# Designing an antibody against HypC

The surface of HypC covered here is a patch of strands and adjoining loops, where leucine, isoleucine and phenylalanine side chains lie among polar and charged ones. HypC is a bacterial hydrogenase assembly protein, and the binder is an antibody Fv.

Target sequence: MCLAVPGKIISLKNSNAEVDFNGVKRAVSLDLVPEAKKNDYVLVHAGFAIQVLEPKEAEETLKLFAEIYGKEHKDALSGPLSHVKP

Starting design: VH: EVQLVQSGAEVKKPGASVKVSCKASGYTDDSIVIHWVRQAPGQGLEWIGGILPLIDFTKYRRKFQGRVTMTADTSTSTVYMELSSLRSEDTAVYYCTRKLSEDQLSDMAYWGQGTLVTVSS VL: DVQVTQSPSSLSASVGDRVTITCRSSQSLLNEDGDNFLSWYLHKPGKAPQLLIYGASNRASGVPDRFSGSGSGTDFTLTISSLQPEDFATYYCLQFLHMPRTFGQGTKVEIK

Co-folded model of the target and the binder:
């Protein structure tokens, strides 16, 4: 079951980032999206950022996540969006 | 220390497909992207695409989308690149390559020995 | 696509000469963390490319200290302080910050 979860890049180091998933912070590889910058929103799968979201895409994706899982993304790994692919 | 060993040279006719393998040995890591790069005679180096074996995730250069497929067999630490609808301009040496595991600013550090693909009628 | 242009396209030099090759990118290769996403390679016919410099200025393991890299942002330089017989080859820079990854067109360094 594949889940791509939206999160916000809060810091960068080399090709890694610390990503905030609405209060839950995790280290994420940027090897697939080296252009990603601080404050970008990314879709993350299995510890890898797979897509950088444009501002409109990020807004829409976060709204969809909030509708399905609530505001904090706490059930994101068990929900129907676990199969989202880039 | 990592070694990348590629399959041998291929001769193909226009319209055929070729599948090149790249086997990693030594200190392997399925969480590192394997890139494919080619060099046609008299030309420079050209990135084709890459695969992240751990999650079977691929990215291809636009000009190759629709003709290239990259796959991975993590049980044997082997990746494959298949190029279809071959044309004479696809004649090139094809390389697999990956970065150093401990330095993320080093892209394309380990290289396979290259596989010559010749497309001729 | 980000263009990466090397200068010169070719040059002739003698053993012992100082050789300078430049690489200019159409977009900055410097990220917000202050890292430059540029590498230099040596390539000889019949052999795989060899990484020389990564992160614009870091010499790869086993690479002789006559090779050095400098520059930031859009302008980068590879310097060979004293050319040796084994250094006659084609040199490439690679940018890997922007997709797709792109190589410079190459600089051929020839004897004499």
């Amino acid at each position: 079951m594949c889940l791509a979860v939206p999160g916000k890049i809060i810091s960068l180091k080399n090709s890694n980032a610390e990503v905030d998933f609405n209060g839950v912070k995790r280290a994420v590889s940027l090897d697939l999206v080296p252009e990603a910058k601080k404050n970008d929103y990314v879709l993350v799968h299995a510890g890898f950022a797979i897509q950088v979201l444009e501002p409109k895409e990020a807004e829409e994706t976060l709204k969809l996540f909030a509708e399905i899982y609530g505001k904090e993304h706490k059930d994101a790994l068990s929900g129907p969006l676990s199969h989202v692919k880039p | 220390e990592v070694q990348l060993v590629q399959s041998g040279a291929e001769v193909k006719k226009p319209g055929a497909s070729v599948k090149v393998s790249c086997k990693a040995s030594g200190y392997t890591d399925d969480s590192i992207v394997i890139h494919w790069v080619r060099q046609a005679p008299g030309q420079g180096l050209e990135w084709i695409g890459g695969i992240l074996p751990l999650i079977d995730f691929t990215k291809y250069r636009r000009k190759f989308q629709g003709r290239v497929t990259m796959t991975a067999d993590t049980s044997t630490s082997t990746v494959y690149m298949e190029l279809s609808s071959l044309r004479s301009e696809d004649t090139a040496v094809y390389y697999c390559t990956r970065k150093l595991s401990e330095d993320q600013l080093s892209d394309m550090a380990y290289w396979g020995q290259g596989t010559l693909v010749t497309v001729s009628s | 696509d980000v263009q990466v242009t090397q200068s010169p396209s070719s040059l002739s030099a003698s053993v012992g000469d100082r050789v300078t090759i430049t690489c200019r990118s159409s977009q900055s290769l410097l990220n917000e963390d202050g890292d430059n996403f540029l590498s230099w390679y040596l390539h000889k016919p019949g052999k795989a490319p060899q990484l020389l410099i990564y992160g614009a200025s870091n010499r790869a393991s086993g690479v002789p200290d006559r090779f050095s890299g400098s520059g930031s942002g859009t302008d980068f330089t590879l310097t060979i302080s004293s050319l040796q017989p084994e250094d006659f080859a084609t040199y490439y820079c690679l940018q890997f910050l922007h997709m797709p990854r792109t190589f410079g067109q190459g600089t051929k360094v020839e004897i004499k």

The patch takes in target L12 to N16, D31 to K38, H45 to F48, and I50. Numbering is sequential along each chain, and binder residues are always marked heavy or light.

All structures here are computed, and every gain or loss in binding is a model's estimate rather than a measurement. Each trial alters the working design, the best so far. At first this is the starting design, which the model cannot place reliably on HypC.

## Trial 1

What happens when heavy K59V removes a charge from CDR-H2 and light F96Y adds a hydroxyl to CDR-L3? Neither original residue has a dependable contact.

Prediction: The variant ranks lower and is dropped. Its position remains uncertain, so contacts cannot explain the loss.

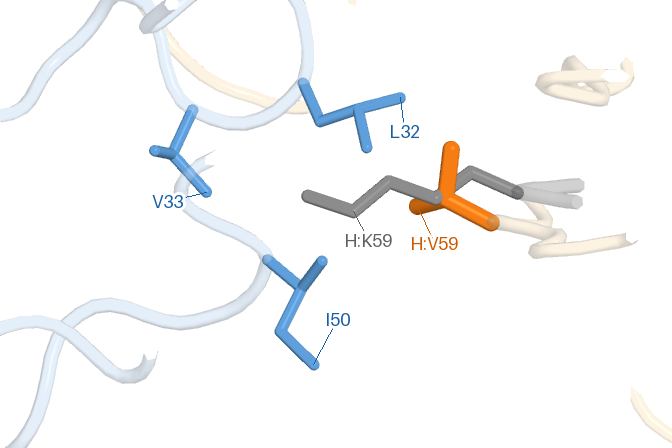
Heavy K59V, with the old side chain gray, the new one orange, and target L32, V33 and I50 blue. Each close-up shows one of several predicted models, with close polar atoms joined by dashes; the description keeps to bonds found in a majority of the models.

## Trial 2

In CDR-L1, still without defined partners, what comes of shortening one acid with light E32D and making another aromatic with light D35F?

Prediction: The ranking hardly moves, and the working design stays. No reliable binding arrangement emerges.

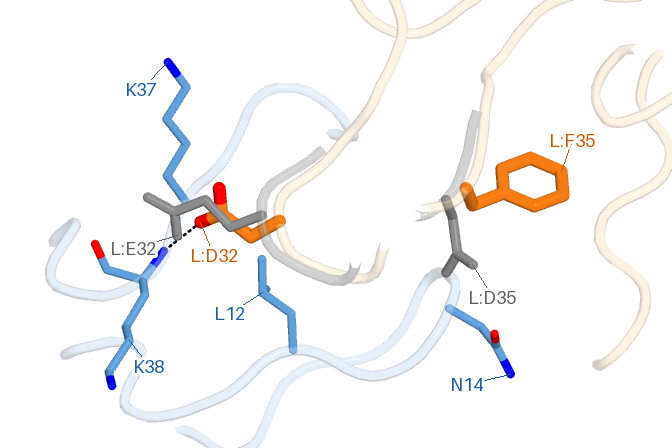
Light E32D and light D35F with target L12, N14, K37 and K38.

## Trial 3

Light F96T removes a ring from CDR-L3 and light R101L removes a positive charge, both at sites with unresolved contacts. How does the model respond?

Prediction: The modelled interaction gets weaker, so neither change is kept. The placement is too uncertain to suggest why.

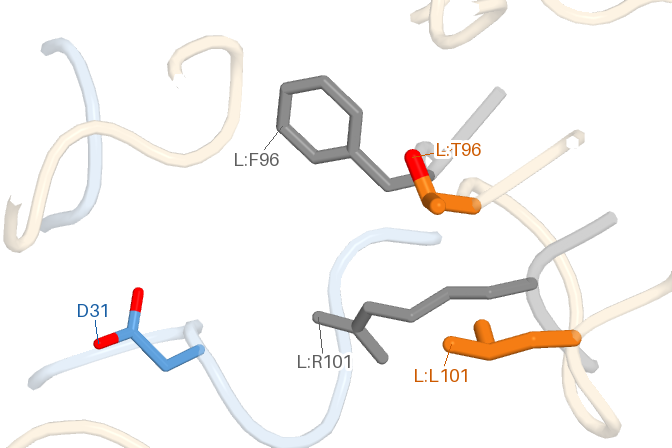
Light F96T and light R101L with target D31.

## Trial 4

Heavy I55F and light D33F put aromatic rings into CDR-H2 and CDR-L1, replacing residues with no assignable partners. What is their effect?

Prediction: This variant is predicted to bind more weakly and is set aside. Again there are no trustworthy contacts to interpret.

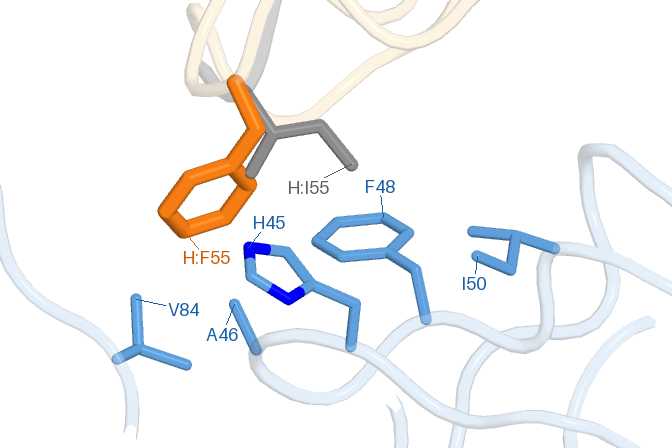
Heavy I55F with target H45, A46, F48 and I50.

## Trial 5

Heavy E102P swaps an acid for proline in CDR-H3, and light L97R puts a long cation into CDR-L3. Neither old residue has established contacts. What follows?

Prediction: The variant ranks far higher and becomes the working design, now with a credible position on HypC. Light R97 packs against target E35, shares a backbone-to-backbone hydrogen bond with it, and bonds to the backbone of target P34. Heavy P102 only grazes target S15 and N16. Arginine may anchor the target loop while proline stiffens CDR-H3, but their contributions cannot be separated.

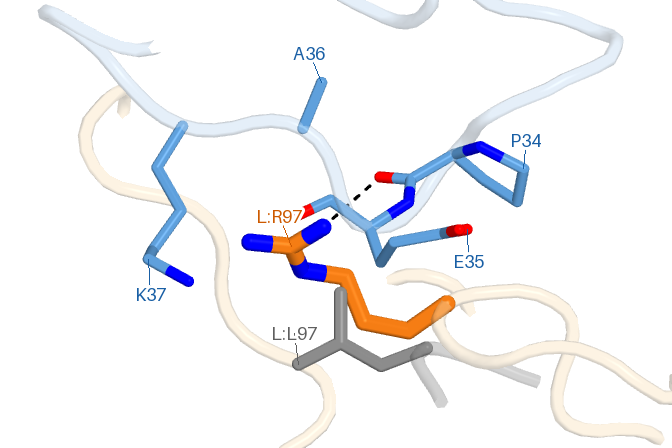
Light L97R with target P34, E35, A36 and K37.

## Trial 6

Heavy F57 in CDR-H2 rests on target L32 and I50. Light E32 lies against target L12 and K38, hydrogen bonding to the latter's backbone. What do heavy F57E and light E32K do?

Prediction: Modelled binding becomes far weaker, and both are discarded. The antibody loses its defined placement. Plausibly, glutamate suits the hydrophobic patch poorly, or the new lysine repels target K38, or both.

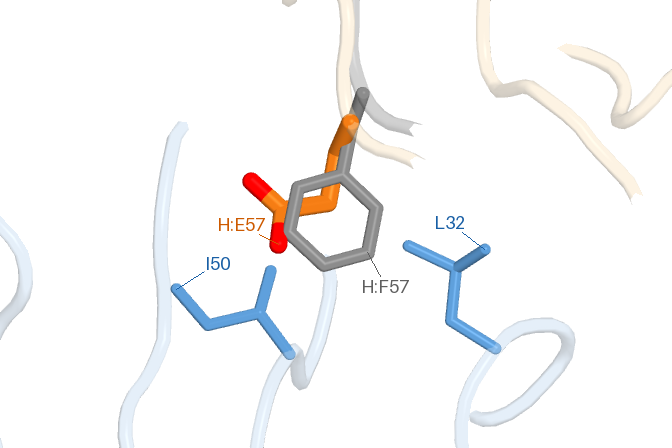
Heavy F57E with target L32 and I50.

## Trial 7

In CDR-H3, heavy D103 bonds through its backbone to target N14, and heavy L105 contacts target N14 and S15. How do heavy D103T and heavy L105S fare?

Prediction: They rank about level and are not adopted. Heavy T103 brushes target N16, heavy S105 keeps target N14, and heavy K99 loses its hydrogen bond to target S15. New packing of light D35 and light F37 against target N14 may compensate.

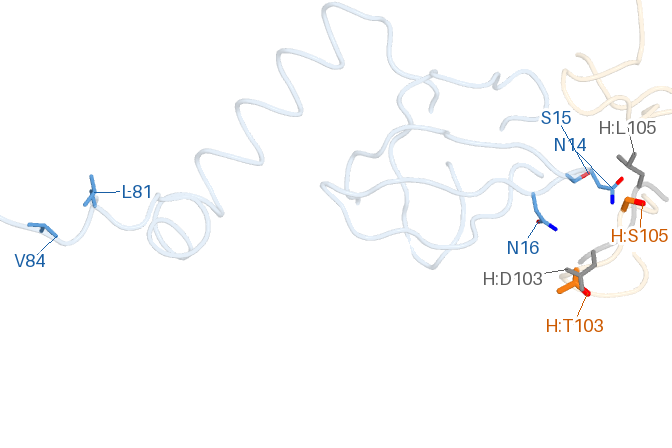
Heavy D103T and heavy L105S with target N14, S15 and N16.

## Trial 8

In CDR-H1, heavy S31 touches target F48 and P80, and heavy V33 touches target L32. What does enlarging both, with heavy S31I and heavy V33W, do?

Prediction: The pair ranks lower, leaving the working design in place. Heavy I31 only skims target F48, heavy W33 still meets target L32, and heavy K99 gains packing against target D31. The added bulk may fit less well.

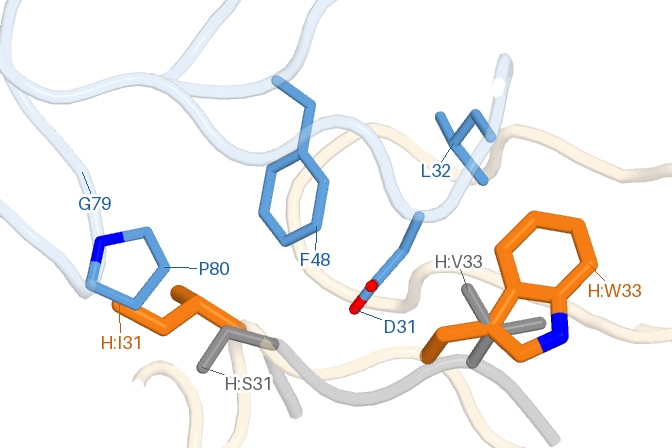
Heavy V33W and heavy S31I with target D31, L32, F48 and P80.

## Trial 9

Heavy I55 leans on target H45, while light R97 hydrogen bonds to the backbone at target P34 and E35. What results from heavy I55K and light R97A?

Prediction: Far weaker binding is predicted, and both changes are dropped. No dependable placement survives. Alanine cannot make arginine's side-chain hydrogen bonds, and lysine brings charge to a packing site, so either could be responsible.

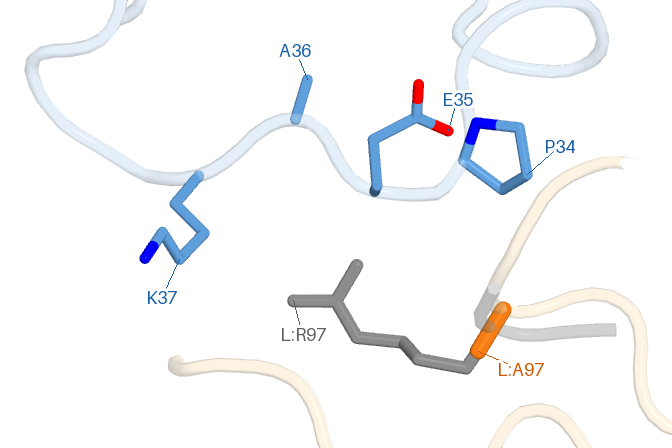
Light R97A with target P34, E35, A36 and K37.

## Trial 10

Heavy Q104 in CDR-H3 makes only glancing contact with target S15. What does the shorter, acidic side chain of heavy Q104D do?

Prediction: The modelled interaction is essentially unchanged, so glutamine stays. Heavy D104 bonds to target S15 through its own backbone, which suggests that the side chain matters little.

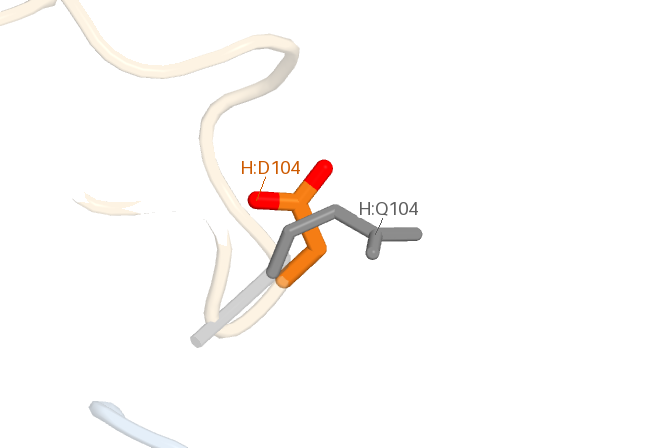
Heavy Q104D, with no target residue near enough to draw.

## Trial 11

Heavy V33 sits against target L32, and heavy L105 against target N14 and S15. Where do heavy V33Y and heavy L105S rank?

Prediction: They rank lower and are not kept. Heavy Y33 retains target L32, and heavy S105 retains target N14, which light F37 now also touches. Hydrogen bonds from heavy K99 to target S15 and from heavy D103 to target N14 disappear. As in trial 8, a ring at heavy 33 may crowd the interface, though neither trial isolates it.

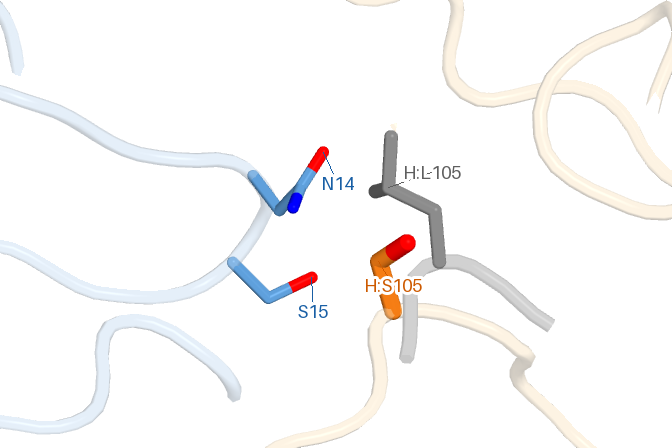
Heavy L105S with target N14 and S15.

## Trial 12

Heavy L54 in CDR-H2 scarcely reaches target A46 and P80. Heavy K99 in CDR-H3 forms a salt bridge with target D31 and a hydrogen bond to target S15. What about heavy L54Y with heavy K99S?

Prediction: The modelled interaction gets much weaker, and the working design stands. The variant cannot be positioned reliably. Losing the salt bridge is a likely cause, although the larger tyrosine may also interfere.

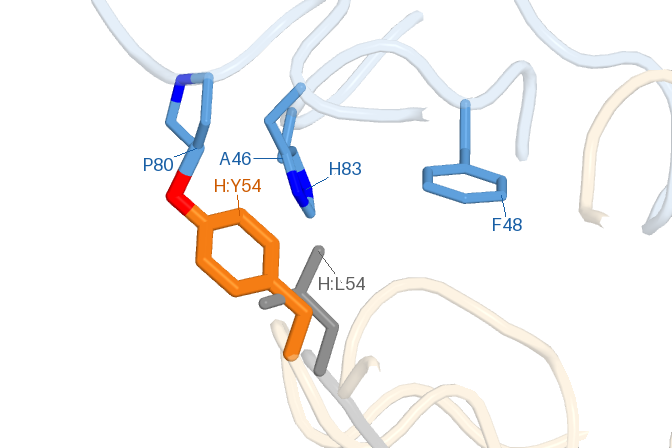
Heavy L54Y with target A46, F48, P80 and H83.

## Trial 13

Light E32 contacts target L12 and K38 and bonds to the latter's backbone. What does light E32D do alone?

Prediction: It ranks about the same and is not carried forward. Aspartate preserves those contacts, and heavy L52 picks up target L32. Either length of acid seems to fit.

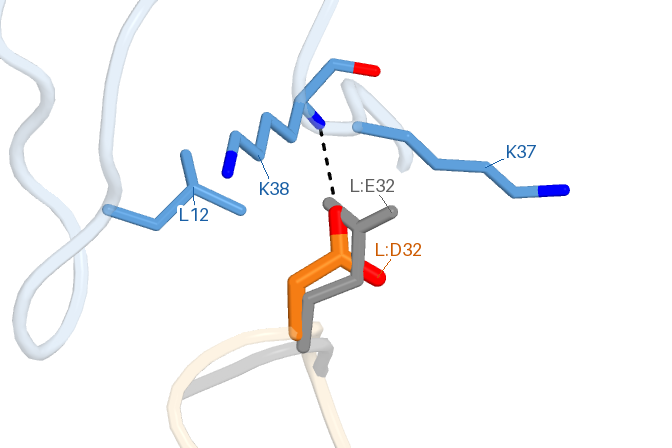
Light E32D with target L12, K37 and K38.

## Trial 14

Heavy S31 lies against target F48 and P80. How does the long, charged side chain of heavy S31R compare?

Prediction: It is predicted to bind more tightly and joins the working design. Heavy R31 keeps target F48 but leaves target P80. Heavy L52 gains packing with target L32, while heavy D103 loses its backbone bond to target N14. Arginine may suit the aromatic ring of target F48 better than serine does, though the contacts alone do not settle this.

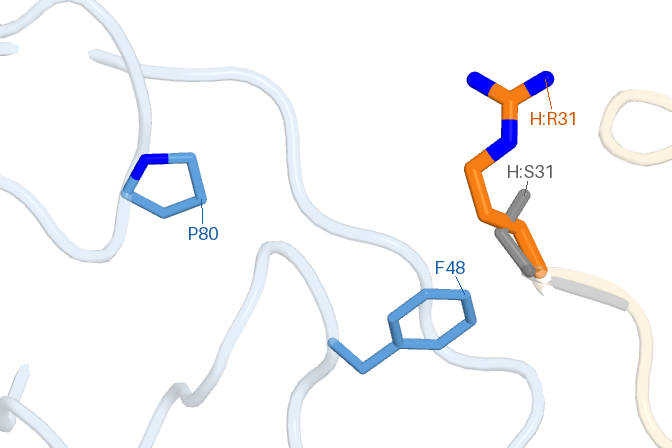
Heavy S31R with target F48 and P80.

## Trial 15

Heavy R31 meets target F48, heavy D103 now hydrogen bonds to target N16, and heavy L105 covers target N14 and S15. What follows from heavy R31Y, heavy D103Y and heavy L105S?

Prediction: The trio ranks far lower and is discarded. Heavy Y31 moves to target G79 and P80, while heavy Y103 bonds to the backbone of target P80 and contacts target L81 and V84. Heavy S105 keeps only target N14, and heavy K99 loses its bond to target S15. Light F37 gains target S15 and light M99 gains target E35. The tyrosines may draw the binder toward the target's C-terminal tail at the expense of the main patch.

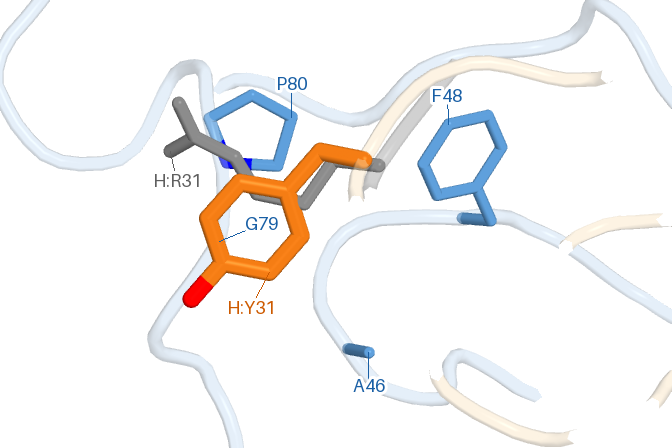
Heavy R31Y, with the old binder laid onto the new pose, and target A46, F48, G79 and P80.

## Trial 16

Heavy L52 in CDR-H2 nestles against target L32 and F48, and light D33 against target L12 and K13. What is the effect of heavy L52K and light D33Q?

Prediction: Binding is expected to be far weaker, so neither is kept. The placement becomes uncertain. Burying lysine among hydrophobic residues is probably costly, but the longer glutamine could contribute too.

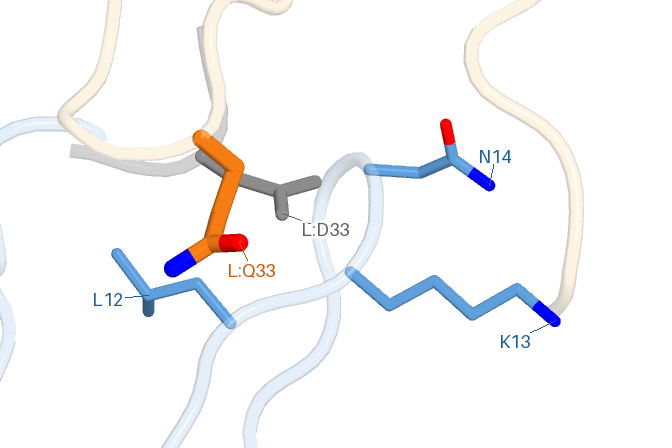
Light D33Q with target L12, K13 and N14.

## Trial 17

Heavy F57 contacts target L32 and I50, light E32 now contacts target L12 and K37, and light D33 contacts target L12 and K13. How do heavy F57Y, light E32D and light D33N fare together?

Prediction: The modelled interaction gets stronger, and all three enter the working design. Heavy Y57 keeps its packing and adds a hydrogen bond to the backbone of target I50. Light D32 packs against target K38 and bonds to its backbone, while light N33 retains target L12 and K13. Light N31 gains a bond to the backbone of target N14, which light D35 now touches, and heavy K99 loses its bond to target S15. Added backbone bonding plausibly explains the gain, though no single change can be credited.

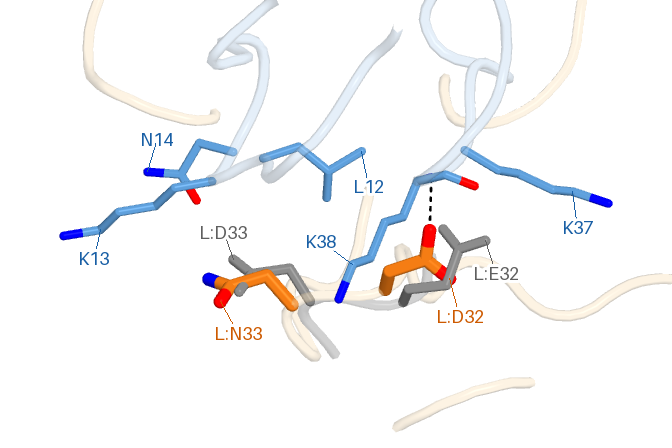
Light E32D and light D33N with target L12, K13, N14, K37 and K38.

## Trial 18

Heavy R31 now bonds to the backbone of target A46 as well as touching target F48, and light N33 rests on target L12 and K13. What happens with heavy R31S and light N33Q?

Prediction: This variant ranks far lower and is dropped. Heavy S31 keeps target F48 without the backbone bond, and light Q33 keeps only target L12. Light D32 replaces light N31 against target L12, and heavy K99 regains target S15. Trial 14 suggests that losing arginine accounts for some of the fall, and glutamine may also disturb CDR-L1.

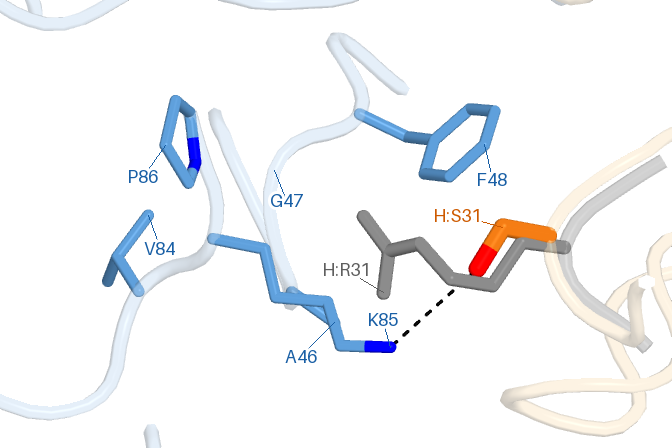
Heavy R31S with target A46, G47 and F48.

## What HypC wants from a binder

The best design comes from trial 17 and carries heavy S31R, F57Y and E102P with light E32D, D33N and L97R. It ranks far higher than the start, although its predicted interface is only moderately certain.

Final design: VH: EVQLVQSGAEVKKPGASVKVSCKASGYTDDRIVIHWVRQAPGQGLEWIGGILPLIDYTKYRRKFQGRVTMTADTSTSTVYMELSSLRSEDTAVYYCTRKLSPDQLSDMAYWGQGTLVTVSS VL: DVQVTQSPSSLSASVGDRVTITCRSSQSLLNDNGDNFLSWYLHKPGKAPQLLIYGASNRASGVPDRFSGSGSGTDFTLTISSLQPEDFATYYCLQFRHMPRTFGQGTKVEIK

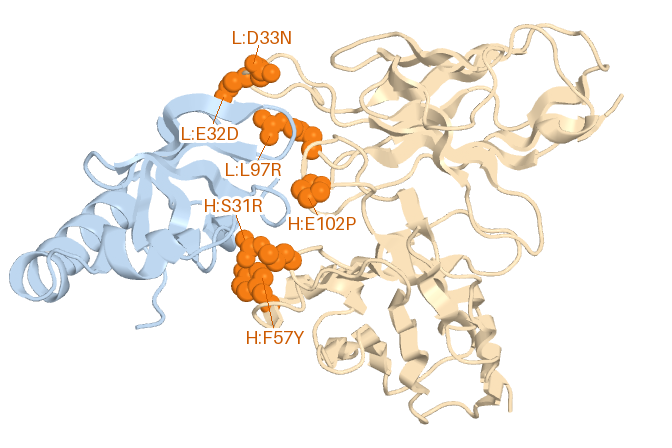
The whole final complex, with the target pale blue, the binder pale orange, and side chains that differ from the start as orange spheres.

The predictions favor hydrophobic CDR-H2 side chains over target L32, H45, F48 and I50: leucine at heavy 52, isoleucine at heavy 55, and a ring at heavy 57, where tyrosine also reaches the target backbone. Beside them they favor arginine at heavy 31, the only gain traced to a single change.

Around that patch, they favor side chains that hydrogen bond to the target backbone. Light R97 engages target P34 to A36, light N31 and light D35 engage target N14, and either acid at light 32 can engage target K38. The favored design also keeps a cation at heavy 99 for target D31, proline at heavy 102, and a short polar residue at light 33.

The predictions argue against charge at heavy 52, 55 or 57, large rings at heavy 33, tyrosines at heavy 31 and 103, lysine at light 32, glutamine at light 33, and trimming light R97 or heavy K99. Each of these comes only alongside other changes, so each is a caution rather than an isolated effect.